Mutating a minibinder against a stress-response A/B barrel protein

The target is a stress-response A/B barrel domain-containing protein from Serpula lacrymans var. lacrymans.

Target sequence: MTIHHIVLYKLLPEATEENLESIKNEVRLLGVKIPQIKEVKVGHSIFNPLGQGFDDGVIFVFDNEDDLNAYRVHEAHISYQQFSGPYLKDKLIFDIEVDD

Starting binder sequence: LEEAFREIKRIIKRYVPKFRGASKAEIRRLAREMAREILRVASRYPEHELKMFKYDVLLFIVRALAAGGGLSEKKRTRIVLLLTRNMGWKDFQ

The predicted pose of the binder on its target:
């Protein structure tokens, strides 16, 4: 059983391709900086007609809820949110437990 | 906001040592009191001025809790989560 922390986001119109690439790189680095993250999957949006306007997304994998909570308050995560926040219009967070 | 942040840093420095050796019930009480004092300062400003300020405050709290020793990572995590819940600061998930 693992926890999949799913984050979808909408970008502000002023966010450039360069801004988006920087955000993706910082998200990948969270997987290095935060030992509780077991896997991080960073991708780009494809054809999503039912996507409700979300532009991109990330999946983080944790072994349990305690590890997810450690990630939430981790200095690297808070710093990342401070860096990325000016470019984000909205977020949807949907956490699921996966039988694997 | 500089003066508000200096005041909040003072509040954080006063409360952080009190968590060492505290029971679960004491942690809940201290987190509620600390959150109330931080909110008293932050409530002087409209919400749109506070967006980035909240992250500065949280970073200082996380660093202060870690610096002194005597608090496990699990306990520090619980304290920060309680603080954000009591302050209504739910943007940093």
């Amino acid at each position: 059983m693992t926890i999949h922390h799913i984050v979808l986001y909408k970008l502000l119109p002023e966010a450039t391709e360069e801004n988006l690439e920087s955000i993706k790189n910082e998200v990948r680095l969270l997987g290095v900086k935060i030992p509780q993250i077991k896997e991080v999957k960073v991708g780009h949006s494809i054809f999503n007609p039912l996507g409700q306007g979300f532009d991109d997304g990330v999946i983080f994998v944790f072994d349990n809820e305690d590890d997810l909570n450690a990630y939430r308050v981790h200095e690297a995560h808070i710093s990342y949110q401070q860096f990325s926040g000016p470019y984000l219009k909205d977020k949807l967070i949907f956490d699921i437990e996966v039988d694997d | 906001l500089e003066e508000a942040f200096r005041e909040i840093k003072r509040i954080i420095k006063r409360y952080v040592p009190k968590f060492r050796g505290a029971s679960k019930a004491e942690i809940r009480r201290l987190a509620r009191e600390m959150a109330r004092e931080i909110l008293r300062v932050a409530s002087r400003y409209p919400e749109h001025e506070l967006k980035m300020f909240k992250y500065d405050v949280l970073l200082f709290i996380v660093r202060a809790l870690a610096a002194g020793g005597g608090l496990s990572e699990k306990k520090r995590t619980r304290i920060v989560l309680l603080l954000t819940r009591n302050m209504g600061w739910k943007d940093f998930q």

All structures and binding changes here are computed predictions, unconfirmed by measurement.

1. Binder Y55, in helix 3, packs against target I78, Q81 and Q82. What does Y55H do? Result: The variant ranks worse and is dropped. Histidine reaches the same residues, but binder L58 loses contact with I78. The smaller, more polar ring probably covers this patch less well.

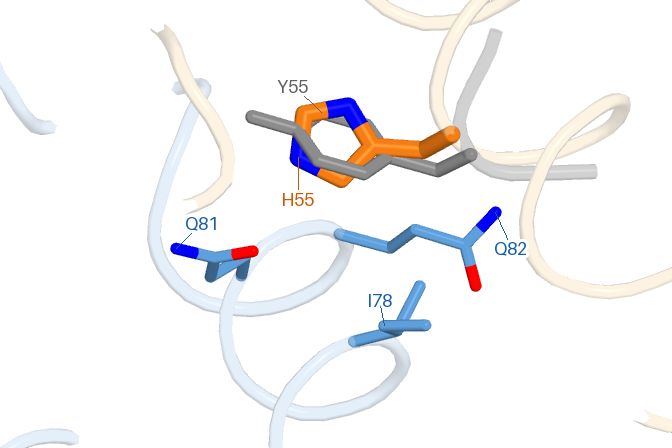
Y55H beside target I78, Q81 and Q82, with the old side chain gray, the new one orange and target residues blue. Throughout, dashed lines are the polar contacts of just the one model drawn; the text follows the consensus of the predictions, so the two can differ.

2. The binder's last residue, Q93, hydrogen-bonds to target R72 and touches target I93. How does Q93R fare? Result: The ranking is essentially unchanged, so glutamine stays. Arginine gives up both contacts and sits near the like charge of R72, suggesting that those contacts contribute little.

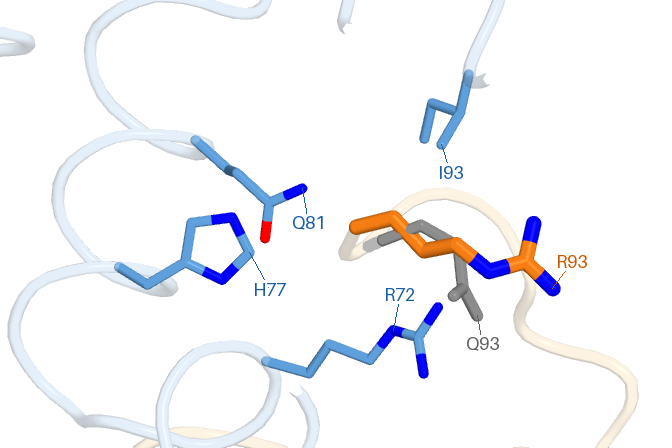
Q93R with target R72, H77, Q81 and I93.

3. Binder L58, in helix 3, rests against target I78. What follows from L58Q? Result: The modelled interface deteriorates, and leucine stays. Glutamine still touches I78; binder K51 gains a hydrogen bond to the target's G85 backbone and M52 reaches Q82, while binder Q93 loses its bond to R72. A polar amide is likely a poorer partner for isoleucine.

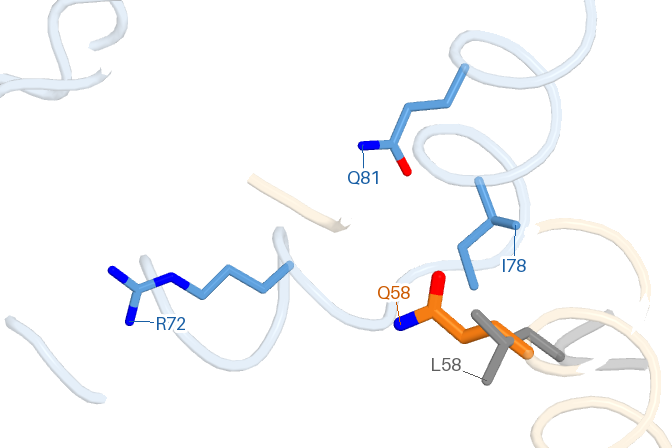
L58Q with target R72, I78 and Q81.

4. Binder M52, in helix 3, contacts target P86, while F92, in the tail, only grazes R72, H77 and Q81. What is the effect of M52Q/F92L? Result: The pair is computed to be favorable and gives the new working design. Q52 hydrogen-bonds with target Q82 through both side chain and backbone, and L92 packs against I78, though binder Q93 loses its bond to R72. Either mutation could explain the gain.

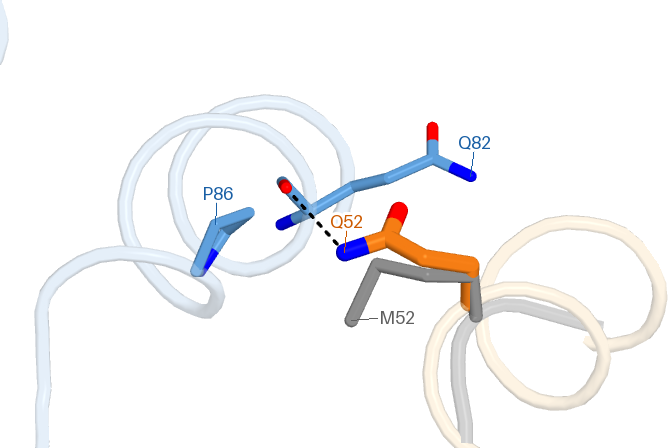
M52Q with target Q82 and P86.

5. Binder Q52 hydrogen-bonds with target Q82, and L81, in helix 4, lies against N69, R72 and V73. How does Q52H/L81Y compare? Result: It ranks far worse and is discarded. H52 touches Q82 without hydrogen bonds, and Y81 only brushes V73. Both helices lose contacts, so either mutation may be responsible.

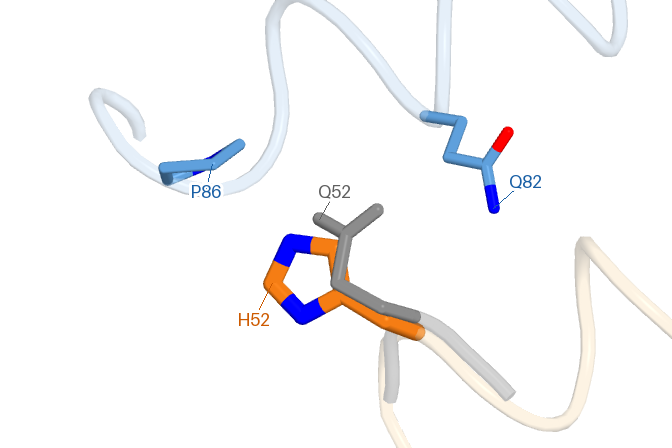
Q52H with target Q82 and P86.

6. Binder L59, in helix 3, packs against target E75 and I78. What does L59I change? Result: The variant ranks about level, and leucine is retained. Isoleucine keeps the same partners, so this spot seems to accept either hydrophobic shape.

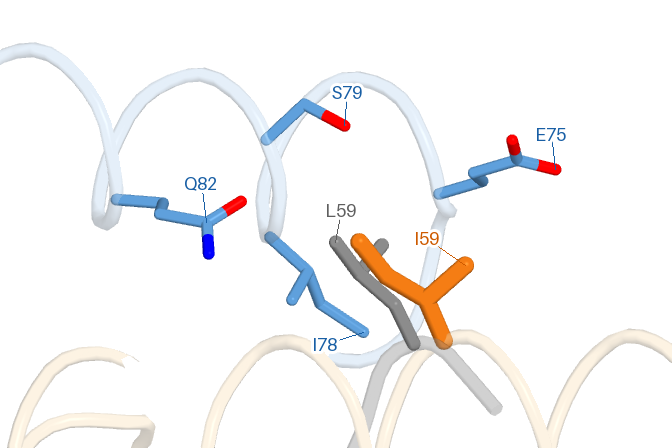
L59I with target E75, I78, S79 and Q82.

7. Binder D56, in helix 3, hydrogen-bonds to target Q82, and L81 contacts N69, R72 and V73. What happens with D56P/L81F? Result: The modelled interface deteriorates sharply, and neither mutation is kept. F81 retains leucine's partners, but P56 hardly reaches Q82, and binder Q52 loses its bonds there too. Proline cannot replace aspartate's hydrogen bond and tends to distort helices, making it the likelier cause, although it is not tested alone.

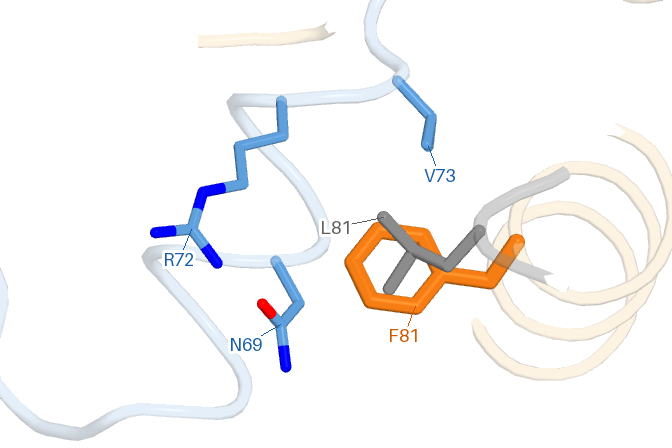
L81F with target N69, R72 and V73.

8. Binder T77, in helix 4, sits against target N69 and V73. How does T77E rank? Result: Far worse, so threonine stays. Glutamate contacts A70 and V73, while binder E73 loses its hydrogen bond to Q36 and K74 its salt bridge to D66. Binder Q52 also loses a bond to Q82, and its new contact with P86 and a restored Q93 bond to R72 do not compensate. A larger side chain probably dislodges helix 4.

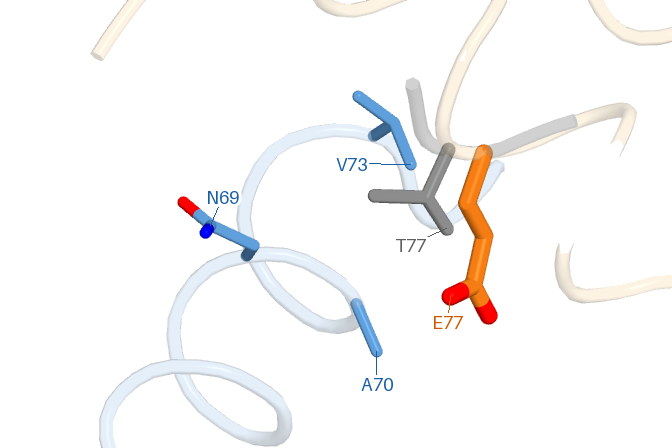
T77E with target N69, A70 and V73.

9. In the working design, binder Q93 now only skims target Q81. What does Q93R do in this setting? Result: It ranks better and is carried forward. R93 packs against target R72 despite their like charges. Binder V62 gains contact with E75 and the L92 backbone bonds to Q81, while L81 leaves R72. Since this mutation was neutral earlier, its benefit seems to depend on M52Q/F92L, perhaps through a repositioned tail.

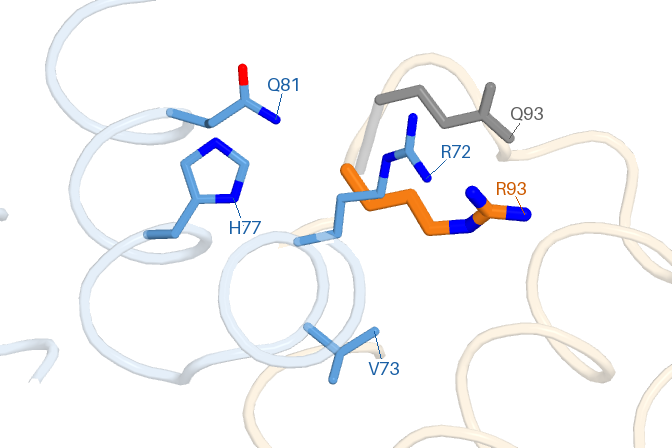
Q93R with target R72, V73, H77 and Q81, the old binder superimposed on the new pose.

10. Binder Y55 contacts target Q81 and Q82, R63 in helix 3 forms a salt bridge with E75, and L81 touches N69 and V73. What comes of Y55H/R63Y/L81H? Result: The combination is computed to be strongly unfavorable and is dropped. No reliable bound arrangement emerges, so there are no contacts to interpret. Y55H is already unfavorable alone, and removing the charge opposite E75 may add to the cost.

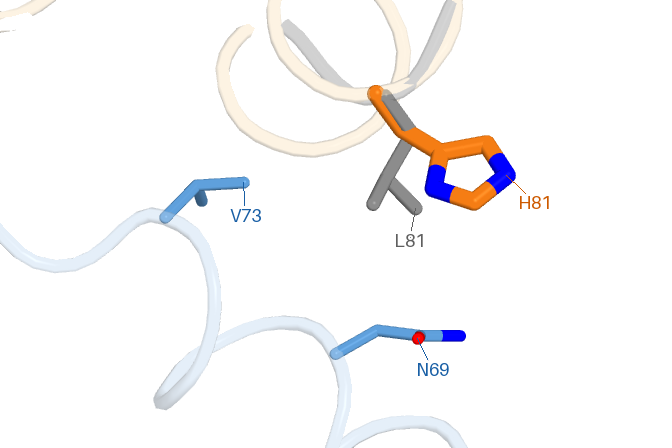
L81H with target N69 and V73, the variant overlaid on the earlier design's pose.

11. Binder E73, in helix 4, hydrogen-bonds to target Q36. What is the effect of E73L? Result: The ranking hardly moves, and glutamate remains. Leucine makes only glancing contact with Q36, and binder V62 leaves E75. The hydrogen bond appears dispensable.

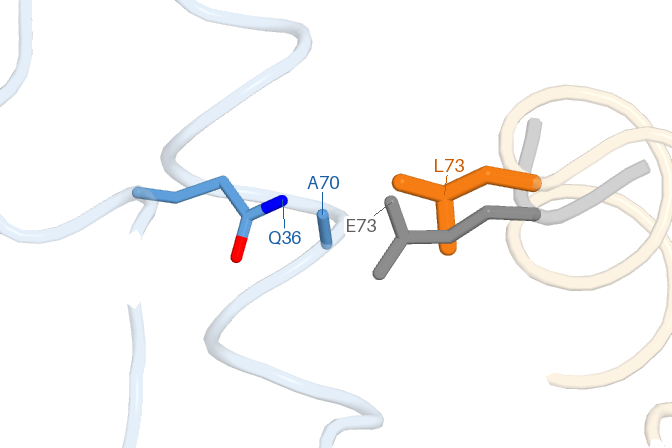
E73L with target Q36 and A70.

12. Along binder helix 3, Q52 bonds to target Q82, L59 contacts E75 and I78, and V62 touches E75. How does Q52N/L59R/V62W fare? Result: It ranks much worse and is set aside. The prediction cannot place the binder with confidence. A shorter amide may miss Q82, or arginine and tryptophan may crowd the target helix; the variant cannot separate these possibilities.

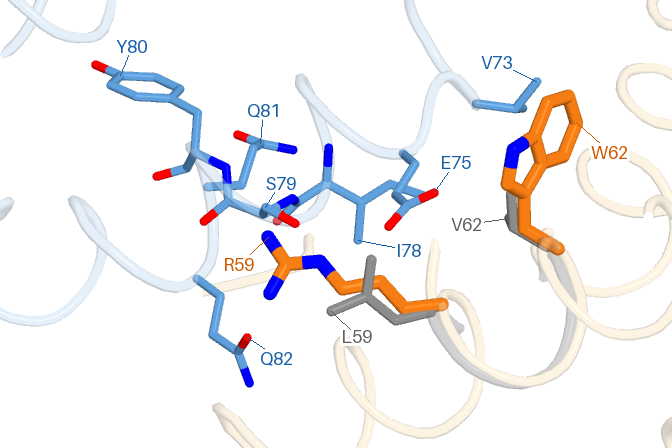
L59R and V62W with target V73, E75 and I78 through Q82, the variant overlaid on the earlier design's pose.

13. Binder A42 and S43, in helix 2, and T84, in helix 4, have no consistent target contact. What does A42K/S43N/T84M do? Result: The modelled interface improves, and this becomes the working design. K42 and N43 still lack steady contacts, and M84 just brushes target V73. Binder Y55 regains I78, while the Q52 backbone loses its bond to Q82. These small shifts do not clearly explain the gain or single out a mutation.

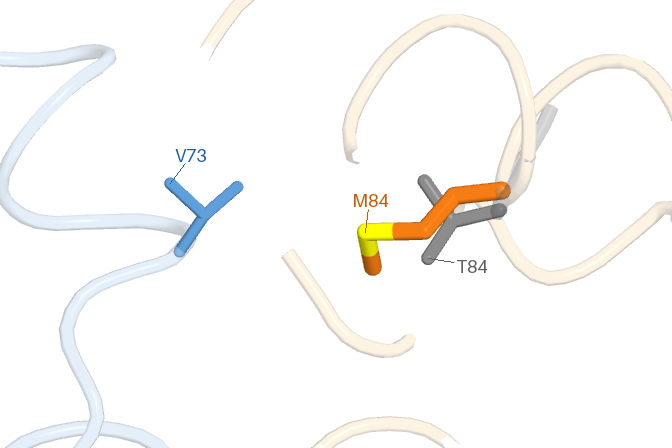
T84M with target V73.

14. Binder K13, in helix 1, has no regular target partner, while T77 contacts N69 and V73. How does K13E/T77I compare? Result: The pair is computed to be highly unfavorable and is not kept. E13 makes no steady contact. I77 adds target A70, but binder E73 and K74 again lose Q36 and D66, and Q52 stops packing against Q82. The resemblance to T77E suggests crowding at position 77, though K13E may contribute.

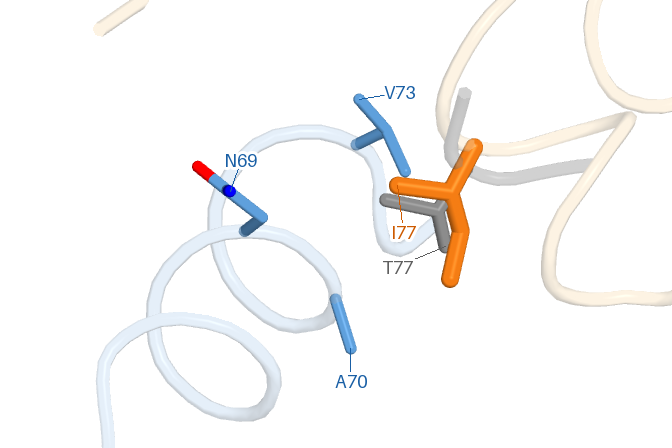
T77I with target N69, A70 and V73.

15. Binder Y55 covers target I78, Q81 and Q82, R63 pairs with E75, and R93 lies against R72. What follows from Y55R/R63H/R93E? Result: The variant ranks far worse and is dropped. E93 forms a salt bridge with R72, which binder L81 now touches and the like-charged binder R85 approaches. H63 has only a hydrogen bond and packing with E75, and both R55 and L58 miss I78. Losing that cover and the E75 salt bridge plausibly outweighs the new charge pair.

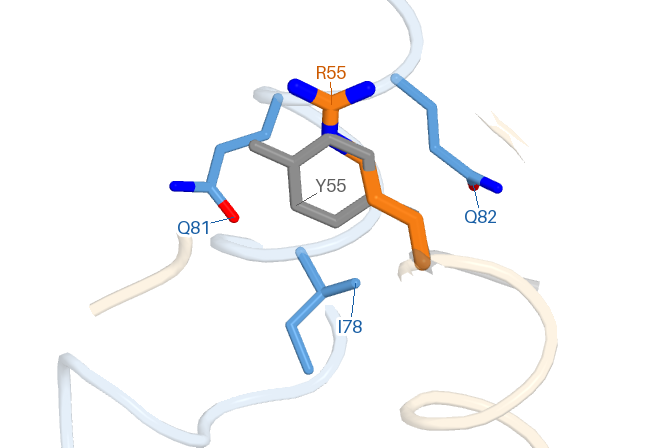
Y55R with target I78, Q81 and Q82.

16. Binder Y55 and L58 share target I78, and L81 contacts N69 and V73. What happens with Y55H/L58Y/L81F? Result: The modelled interface deteriorates severely, and the working design stands. No dependable pose is found. Altering both partners of I78 may be costly, but the individual effects are unresolved.

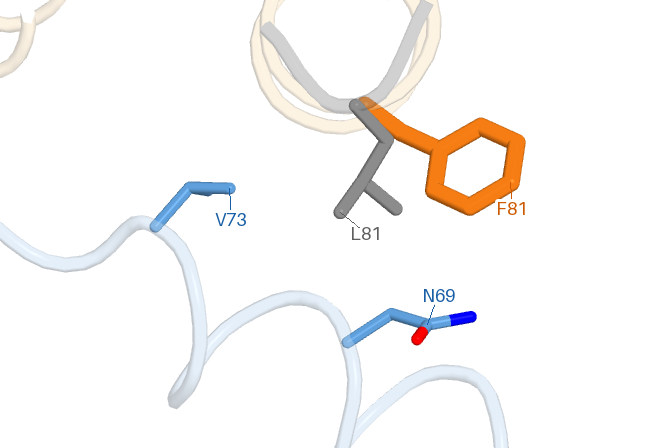
L81F with target N69 and V73, the variant overlaid on the earlier design's pose.

The best design is variant 13, carrying A42K/S43N/M52Q/T84M/F92L/Q93R. It ranks far better than the start, with a confidently predicted interface.

Final binder sequence: LEEAFREIKRIIKRYVPKFRGASKAEIRRLAREMAREILRVKNRYPEHELKQFKYDVLLFIVRALAAGGGLSEKKRTRIVLLLMRNMGWKDLR

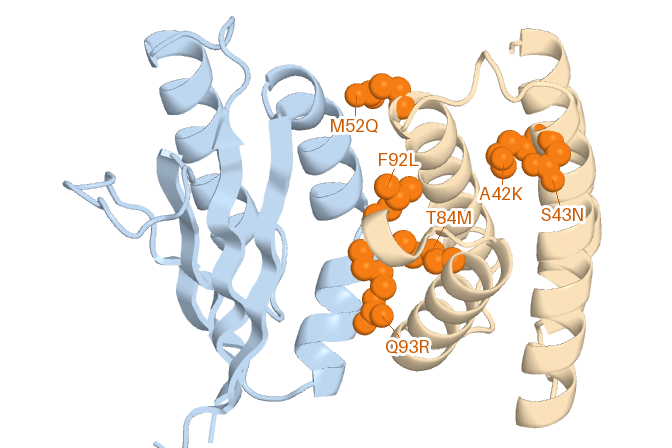
The final complex, target pale blue and binder pale orange, with side chains that differ from the start as orange spheres.

On binder helix 3, the predictions favor a large aromatic at 55 and aliphatic side chains at 58 and 59 around target I78, with leucine or isoleucine serving at 59. Beside these, the best design has hydrogen-bonding Q52 and D56 facing target Q82, and positive R63 opposite E75. On helix 4, they favor a small threonine at 77 and leucine at 81 against target N69 and V73, with V80 also touching V73 and K74 pairing with D66. Binder position 73 is more tolerant. In the tail, arginine at 93 is favored once M52Q/F92L is present, despite neighboring target R72.

The predictions disfavor histidine at 55, glutamine at 58 and larger residues at 77. Proline at 56, rings at 81 and replacements for R63 also warrant caution, although each appears only alongside other mutations.